# Design review: a minibinder against a RelE/ParE family toxin

The target is a type II toxin-antitoxin system RelE/ParE family toxin from Actinomycetes. Every structure and binding outcome below is a computed estimate based on predicted interfaces; none has been measured in the laboratory.

Target sequence: MPERQIRFPEQAWQQVEALPQRLRWTVQRAIFHLLDEPVPTLADPFPPGDPLPGAYELHLPADGVTIWYVVTPHDGNEVISIQLVRVDT

Starting binder, the first parent: MSEEIEEVLEEIIEILDEATDDNEEKVVEKVEEILEDQVKEFKKGEVSVDEVKDLADRILMFLLSYGGQSTKLMREVVKLLDEFLDEVEEVEED

Modelled complex:
């Protein structure tokens, strides 16, 4: 079973901290779930039409949040880098 | 976040950071005890709903950003955090 870890570049970390409090738990739990299922049903390859390898966009439509992330395989393990967390407008 | 909640957060982070394969059950028990004490403080009105939610958020952010804990420990602590927030929400509904 692959071991996975989450990485938060500074921008994405700041975006999670800046979320309205009502969204922080739900968003972080969705990110935590990526450790079990790195490409869940609500994740689409990103960008649309010409996806980059391992790049996905996770949609949380009930919350109006979008999470862009990259899954990088590394010798049987995986690193999930959270690139952007935004509240949809 | 009050100084008191910040001290609780720092205590929990230190406990999690010192966890090993040998003491994981004891670590989970210590974290659970601290969170139960915070539910009591919340019921007394000593801690606000925003403070207890922020505590849970910051503990989960620590778990997600620091990759030193085992997956098993992370899952057990997240379960405690879910239960903690459920208890807080039940009190709010009353």
């Amino acid at each position: 079973m692959p071991e996975r870890q989450i990485r938060f570049p500074e921008q994405a970390w700041q975006q999670v901290e800046a979320l309205p409090q009502r969204l922080r738990w739900t968003v972080q739990r969705a990110i935590f779930h990526l450790l079990d299922e790195p490409v869940p049903t609500l994740a689409d390859p990103f960008p649309p039409g010409d996806p980059l390898p391992g790049a996905y966009e996770l949609h949380l439509p009930a919350d109006g949040v979008t999470i862009w992330y990259v899954v990088t395989p590394h010798d049987g393990n995986e690193v999930i880098s959270i690139q952007l967390v935004r509240v949809d407008t | 976040m009050s100084e008191e909640i910040e001290e609780v957060l720092e205590e929990i982070i230190e406990i999690l950071d010192e966890a090993t394969d040998d003491n994981e059950e004891k670590v989970v028990e210590k974290v659970e005890e601290i969170l139960e004490d915070q539910v009591k403080e919340f019921k007394k009105g000593e801690v606000s709903v925003d403070e207890v939610k922020d505590l849970a958020d910051r503990i989960l952010m620590f778990l997600l950003s620091y990759g030193g804990q085992s997956t098993k420990l992370m899952r057990e602590v997240v379960k405690l955090l879910d239960e903690f927030l459920d208890e807080v929400e039940e009190v709010e509904e009353d």

## 1. Ala56Gly/Met61Asn/Arg75Ala

This triple replacement is predicted to impair binding greatly, and the parent stays. In the parent, Ala56 and Met61 sit on binder helix 3, where Ala56 rests against target Trp25 and Met61 reaches Trp13, Val16, Glu17 and Gln28. Arg75, on helix 4, forms a salt bridge with target Asp36. The model gives no reliable placement for the new side chains. The replacements remove nonpolar bulk and a positive charge, which probably contributes, but the three effects cannot be separated.

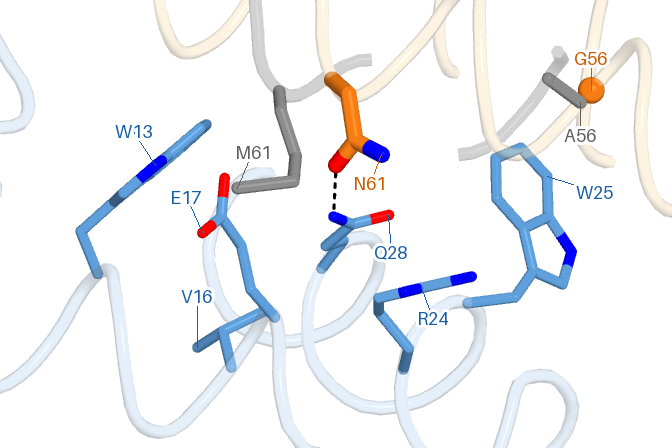
Met61Asn and Ala56Gly near target Trp13, Val16, Glu17, Arg24, Trp25 and Gln28, with old side chains gray, new ones orange and target residues blue. Here and below, any dashes link polar atoms that lie close in one sampled model; the text follows the consensus of the predictions, so the two can differ.

## 2. Leu64Ile/Arg75Lys

Predicted binding is reduced by this pair, so neither replacement is kept. Leu64, on helix 3, touches target Gln28 and Phe32; Ile64 keeps both and adds Phe8. On helix 4, Lys75 retains the salt bridge to target Asp36 that Arg75 makes, and also lies against Phe32. Both changes are conservative in character, and the contacts look at least as good as before. They do not explain the loss.

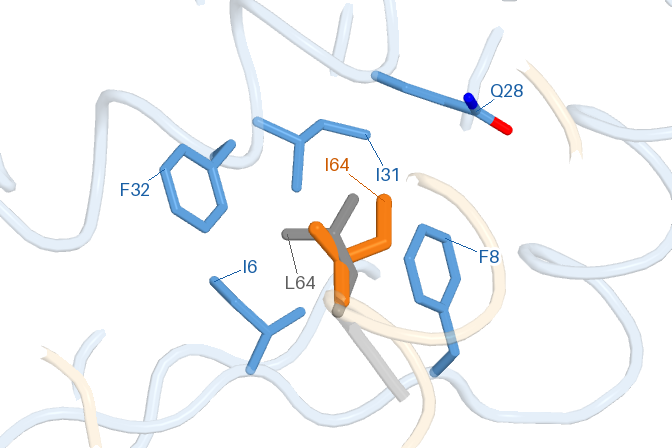
Leu64Ile beside target Ile6, Phe8, Gln28, Ile31 and Phe32.

## 3. Lys53His/Met74Glu

Predicted binding is essentially unchanged, and the parent is retained. Lys53, on helix 3, only grazes target Gln21, while His53 makes a fuller contact with it. Met74, on helix 4, lies against target Phe32, and Glu74 still does. Leu60 of the binder also picks up Phe32. A charged side chain at position 74 can evidently stay beside this aromatic ring in the model, perhaps through the nonpolar part of its chain.

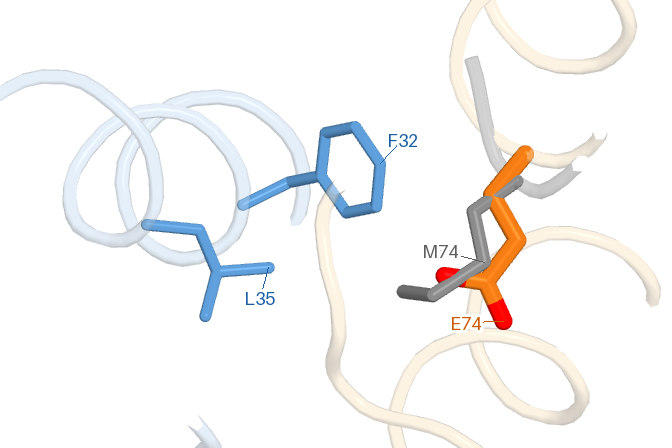
Met74Glu beside target Phe32 and Leu35.

## 4. Met74Gly/Leu81Ile

This pair is predicted to weaken binding severely; the parent does not change. Both positions are on helix 4. Met74 covers target Phe32 and Leu81 covers target Trp25, but neither replacement has a dependable modelled position. Glycine has no side chain with which to cover Phe32, a likely part of the problem. Leu81Ile is a much subtler change of shape, and its share of the loss is unknown.

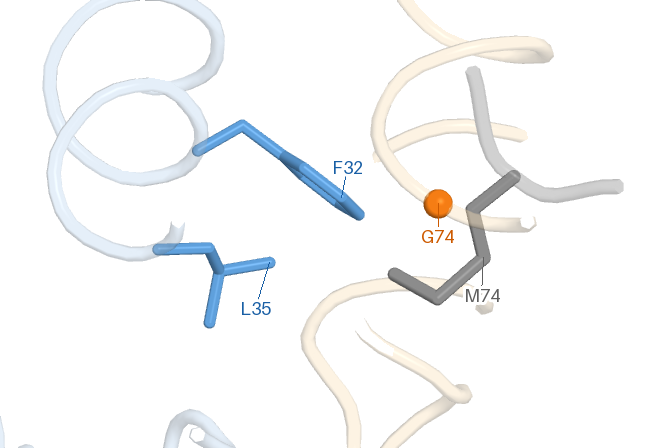
Met74Gly near target Phe32 and Leu35.

## 5. Asp82Gln/Leu85Phe

The two replacements together are predicted to diminish binding by a large margin, and both are dropped. On helix 4 of the parent, Asp82 forms a salt bridge with target Arg29, and Leu85 lies against target Trp25. The modelled complex is too uncertain to show what replaces these contacts. Gln is neutral and cannot form that salt bridge, which may matter; whether the larger, aromatic Phe85 also hurts is left open.

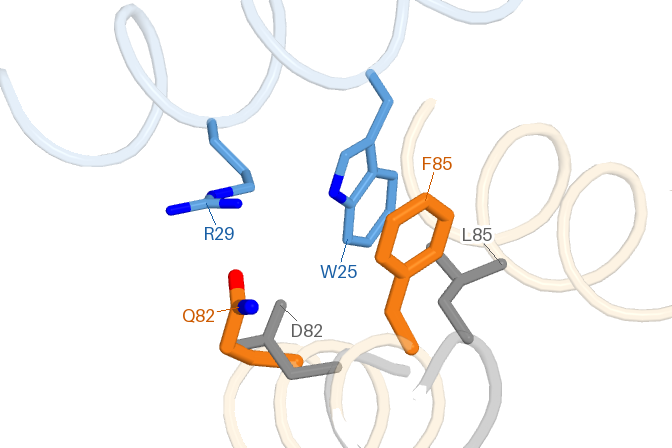
Asp82Gln and Leu85Phe near target Trp25 and Arg29.

## 6. Lys53Gln/Leu60Tyr

Predicted binding is much reduced, and the parent carries on. Both residues are on helix 3. Lys53 makes only slight contact with target Gln21, whereas Leu60 sits against Trp25, Gln28 and Arg29. No trustworthy arrangement emerges for either new side chain. Tyr is bulkier than Leu and brings a polar hydroxyl to a well-occupied site, so poor fit at position 60 is a plausible cause, though not an isolated one.

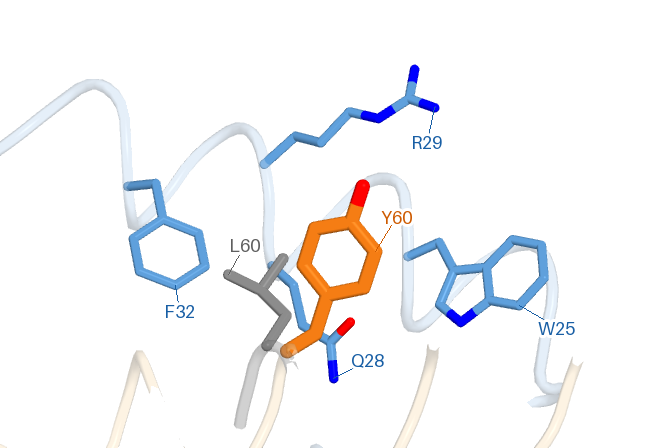
Leu60Tyr near target Trp25, Gln28, Arg29 and Phe32.

## 7. Val39Ile/Asp57Asn

This pair is predicted to improve binding, and both replacements enter the new parent. Val39, on helix 2, has no steady contact with the target, and neither does Ile39. Asp57, on helix 3, offers a backbone hydrogen bond to target Gln28. Asn57 keeps it, adds a side-chain hydrogen bond to the backbone of Trp25, and lies against Arg24. Met61 and Leu64 of the binder both gain Phe8. The extra contacts at Asn57 probably help, although the pair is not separated.

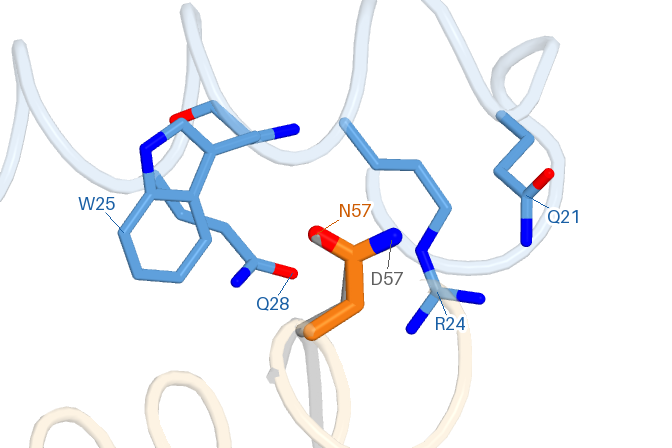
Asp57Asn beside target Gln21, Arg24, Trp25 and Gln28.

## 8. Ala19Lys/Leu64Ile

Set against the new parent, this combination is predicted to impair binding heavily, and it is not adopted. Ala19 lies in a loop without steady target contact. Leu64, on helix 3, now touches target Phe8, Gln28, Ile31 and Phe32. Neither replacement can be placed with confidence. Lys19 adds a positive charge away from the observed interface, but nothing in the contacts shows why the pair fares so badly.

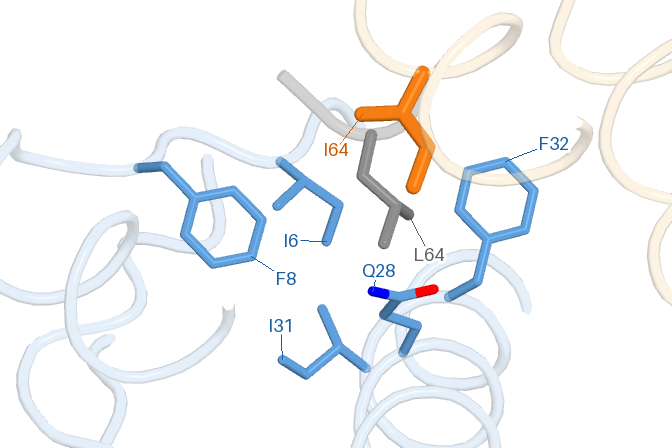
Leu64Ile near target Ile6, Phe8, Gln28, Ile31 and Phe32.

## 9. Asp54Phe/Ser65Ile/Leu81Ile

Predicted binding falls sharply with these three replacements, leaving the parent in place. Asp54, on helix 3, forms a salt bridge with target Arg24. Ser65, near the end of the same helix, lightly touches Phe8 and Trp13, and Leu81 on helix 4 covers Trp25. The new positions are all unresolved. Phe54 cannot replace the lost negative charge, one likely contributor among three changes that are not tested apart.

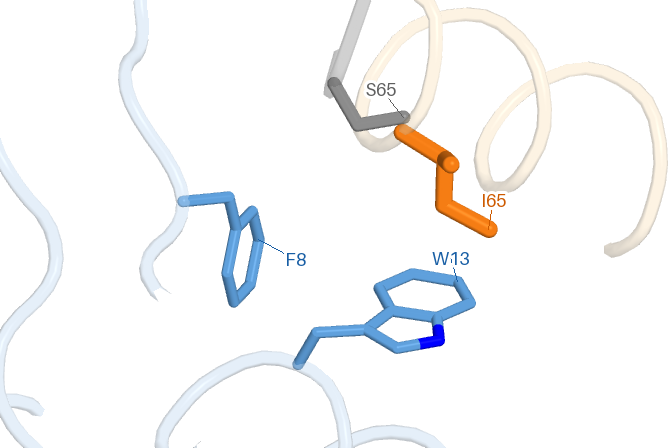
Ser65Ile near target Phe8 and Trp13.

## 10. Leu64Ile/Thr71Leu

The pair is predicted to strengthen binding, and both replacements join the parent. Ile64, on helix 3, keeps the whole set of contacts made by Leu64: target Phe8, Gln28, Ile31 and Phe32. On helix 4, Thr71 only brushes target Glu3, while Leu71 settles against target Leu35. That new nonpolar pairing is the clearest visible gain and a reasonable explanation, but the trial does not isolate it from Leu64Ile.

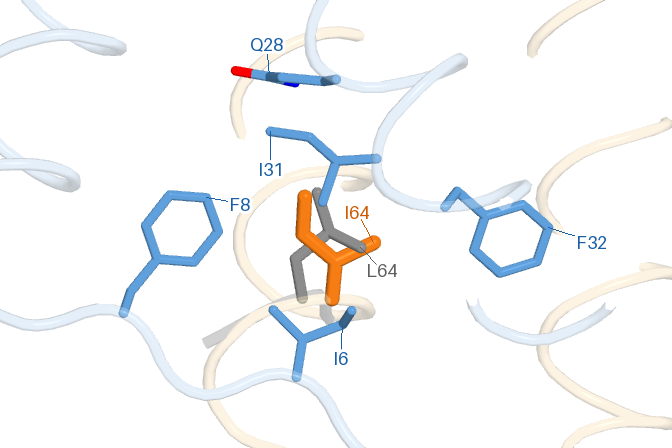
Leu64Ile beside target Ile6, Phe8, Gln28, Ile31 and Phe32.

## 11. Asp50Ser/Asn57Gln

This replacement pair is predicted to weaken binding by a wide margin, so Asp50 and Asn57 remain. Both are on helix 3. Ser50 keeps the backbone hydrogen bond to target Gln21 and adds another hydrogen bond there. Gln57 keeps its backbone bond to Gln28 but exchanges the side-chain bond to the backbone of Trp25 for one to the backbone of Gln21. Gln is longer than Asn, so it may fit this spot less well; the contact count alone would not suggest so large a loss.

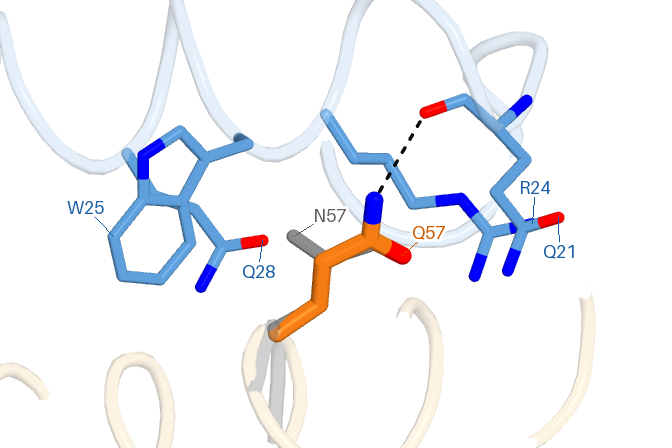
Asn57Gln beside target Gln21, Arg24, Trp25 and Gln28.

## 12. Ile64Tyr/Arg75His

Predicted binding is far poorer with this pair, and the parent is unaltered. Ile64, on helix 3, is surrounded by target Phe8, Gln28, Ile31 and Phe32; Arg75, on helix 4, pairs with Asp36. The model settles on no clear position for Tyr64 or His75. Tyr is larger and more polar than Ile, a probable mismatch with this mostly nonpolar patch, while the contribution of His75 stays unresolved.

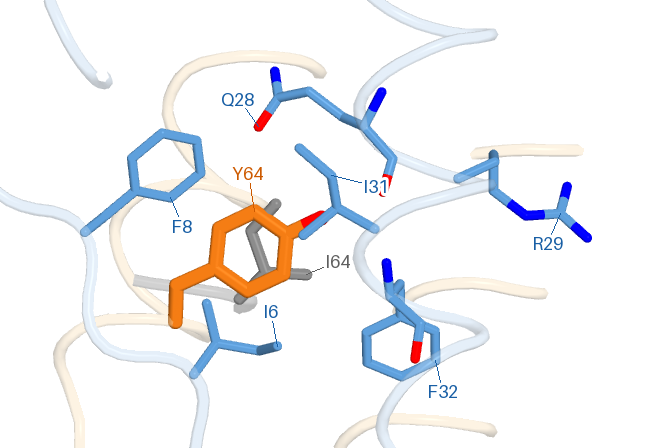
Ile64Tyr near target Ile6, Phe8, Gln28, Arg29, Ile31 and Phe32.

## 13. Asp54Tyr/Ser65Leu

Together these replacements are predicted to diminish binding strongly, and neither is carried forward. On helix 3, Asp54 loses its salt bridge with target Arg24 on becoming Tyr54, which merely grazes Gln21. Leu65 makes fuller contact with Phe8 and Trp13 than Ser65 does, yet neighboring Ile64 trades Phe8 for Ile6. The missing charge pair is a likely cost, and the added nonpolar contact at position 65 does not make up for it.

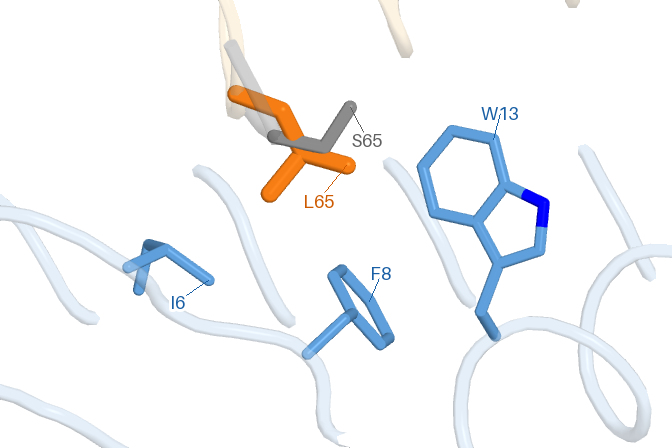
Ser65Leu beside target Ile6, Phe8 and Trp13.

## 14. Glu6Ala/Lys53Tyr/Arg75Lys

This trio is predicted to boost binding greatly, and all three replacements enter the parent. Position 6, on helix 1, has no steady target contact before or after. On helix 3, Lys53 barely meets target Gln21, whereas Tyr53 lies against Gln21, Arg22 and Trp25. On helix 4, Lys75 keeps the salt bridge to Asp36 and adds contact with Phe32.

The surroundings shift too. Asp54 gives up its salt bridge with Arg24 for a hydrogen bond to Gln21, Asp50 loses its backbone bond to Gln21, and Asn57 gains a side-chain bond to the backbone of Gln21. The broad aromatic contact of Tyr53 is the most visible gain, but its share is not isolated.

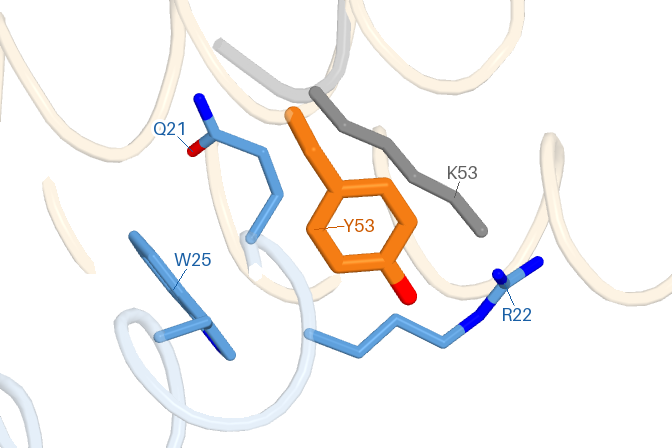
Lys53Tyr beside target Gln21, Arg22 and Trp25.

## 15. Ser65Phe/Lys75Asn/Asp82Pro

Predicted binding drops steeply, and the parent keeps its own residues. Phe65, on helix 3, still touches target Trp13 as Ser65 does. On helix 4, Asn75 loses the salt bridge to Asp36 and only skims Phe32, while Pro82 loses the salt bridge to Arg29 and rests on Trp25. Two neutral side chains thus replace two charged partners, a likely reason for the loss. Proline can also disrupt a helix.

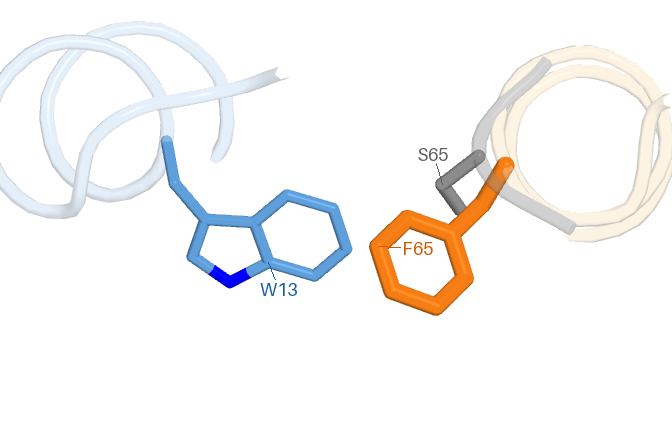
Ser65Phe beside target Trp13.

## 16. Leu55Val/Gly67Arg/Met74Lys

Predicted binding is unchanged to any meaningful degree, and the parent stands. Position 55, on helix 3, has no steady target contact with either residue. Gly67, in a loop, just touches target Pro2; Arg67 lies against Gln5 instead. On helix 4, Lys74 still covers Phe32 as Met74 does. Asp82 gains a hydrogen bond to Trp25, while Ser65 loses Trp13. These modest exchanges appear to balance.

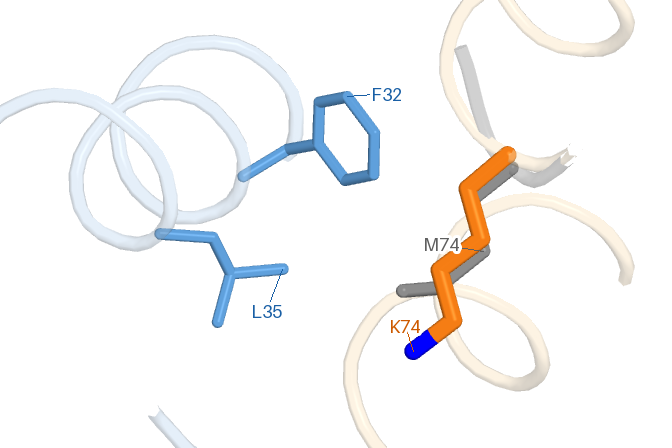
Met74Lys beside target Phe32 and Leu35.

## 17. Ser48Thr/Ile59Val

Binding is predicted to stay level, and neither replacement is adopted. Ser48 is in a loop and Ile59 on helix 3; neither they nor their replacements make steady contact with the target. Both changes are small and preserve general character, polar for polar and nonpolar for nonpolar. The one new contact, a hydrogen bond from Asp82 to target Trp25, brings no clear predicted benefit.

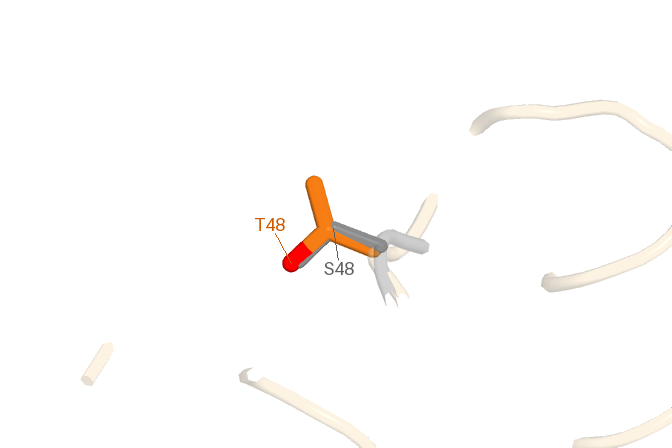
Ser48Thr, with no target residue close enough to be drawn.

## 18. Asp54Lys/Met74Lys

The pair leaves predicted binding about where it was, so the parent is kept. Asp54, on helix 3, hydrogen-bonds to target Gln21 and lies against it; Lys54 retains only the latter contact. Lys74, on helix 4, again covers Phe32. In this parent Asp54 no longer pairs with Arg24, which may be why reversing its charge costs little here.

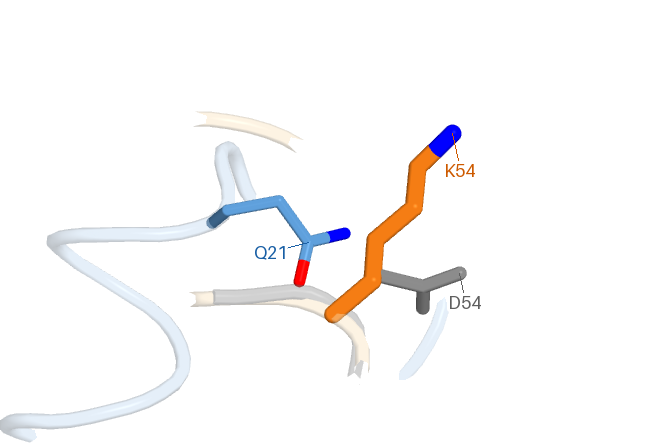
Asp54Lys beside target Gln21.

## 19. Leu16Ile/Gly67Arg

Predicted binding holds steady once more, and the parent is not replaced. Position 16, on helix 1, lacks steady target contact with either side chain. Arg67, in its loop, exchanges the slight touch on target Pro2 for contact with Gln5, but also comes close to Arg7, another positive charge. That like-charge proximity may offset whatever the new contact offers.

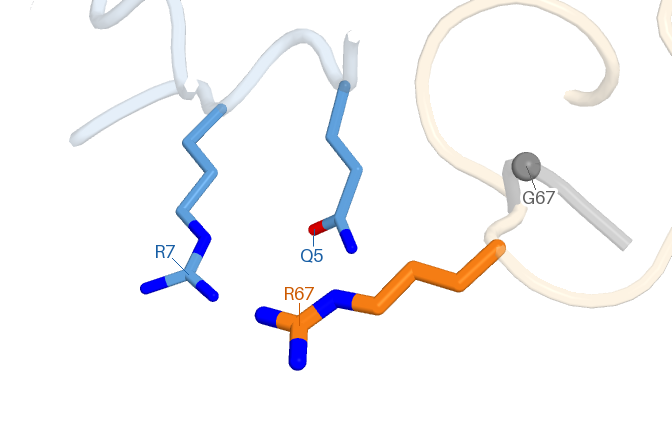
Gly67Arg near target Gln5 and Arg7.

## The final design

The overall best is the parent formed in trial 14. It is predicted to bind far better than the starting design and differs from it by Glu6Ala, Val39Ile, Lys53Tyr, Asp57Asn, Leu64Ile, Thr71Leu and Arg75Lys.

Final binder: MSEEIAEVLEEIIEILDEATDDNEEKVVEKVEEILEDQIKEFKKGEVSVDEVYDLANRILMFLISYGGQSLKLMKEVVKLLDEFLDEVEEVEED

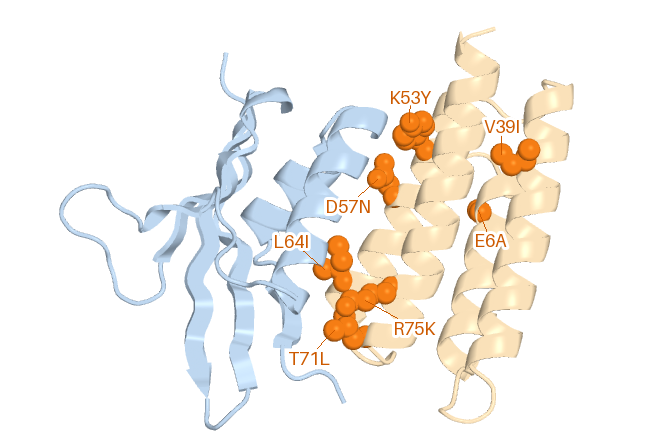
The whole final complex, with the target pale blue, the binder pale orange and the side chains that differ from the start shown as orange spheres.

## What this target wants from a binder

The predictions favor two binder helices that cover target Trp25 and Phe32 with nonpolar side chains and place charges opposite their partners. On helix 3, Ala56, Leu60, Met61 and Ile64 carry much of the nonpolar contact. Tyr at 60 or 64 appears only in pairs with sharply reduced predicted binding. Ile64 has mixed results in different company, so it is not a dependable gain by itself. Tyr53 and Asn57 look favorable in the combinations tried, while the longer Gln57 does not.

On helix 4, Leu71, Leu81 and Leu85 suit nonpolar contact. Position 74 tolerates Met, Glu or Lys, all of which cover Phe32; Gly is best avoided. Position 75 favors a positive side chain facing target Asp36, and position 82 an acidic one facing Arg29. Every neutral replacement tried at these two sites belongs to a losing group, though never alone.

Asp54 depends on context: Phe and Tyr accompany large predicted losses in earlier parents, yet Lys is tolerated once Tyr53 is present. Ser65 is best left small, since Ile, Leu and Phe all occur in losing groups. Gly67Arg offers no predicted advantage. Because most replacements are tested together, these preferences are guides for the next design, and the strongest candidates deserve single-replacement tests and then measurement.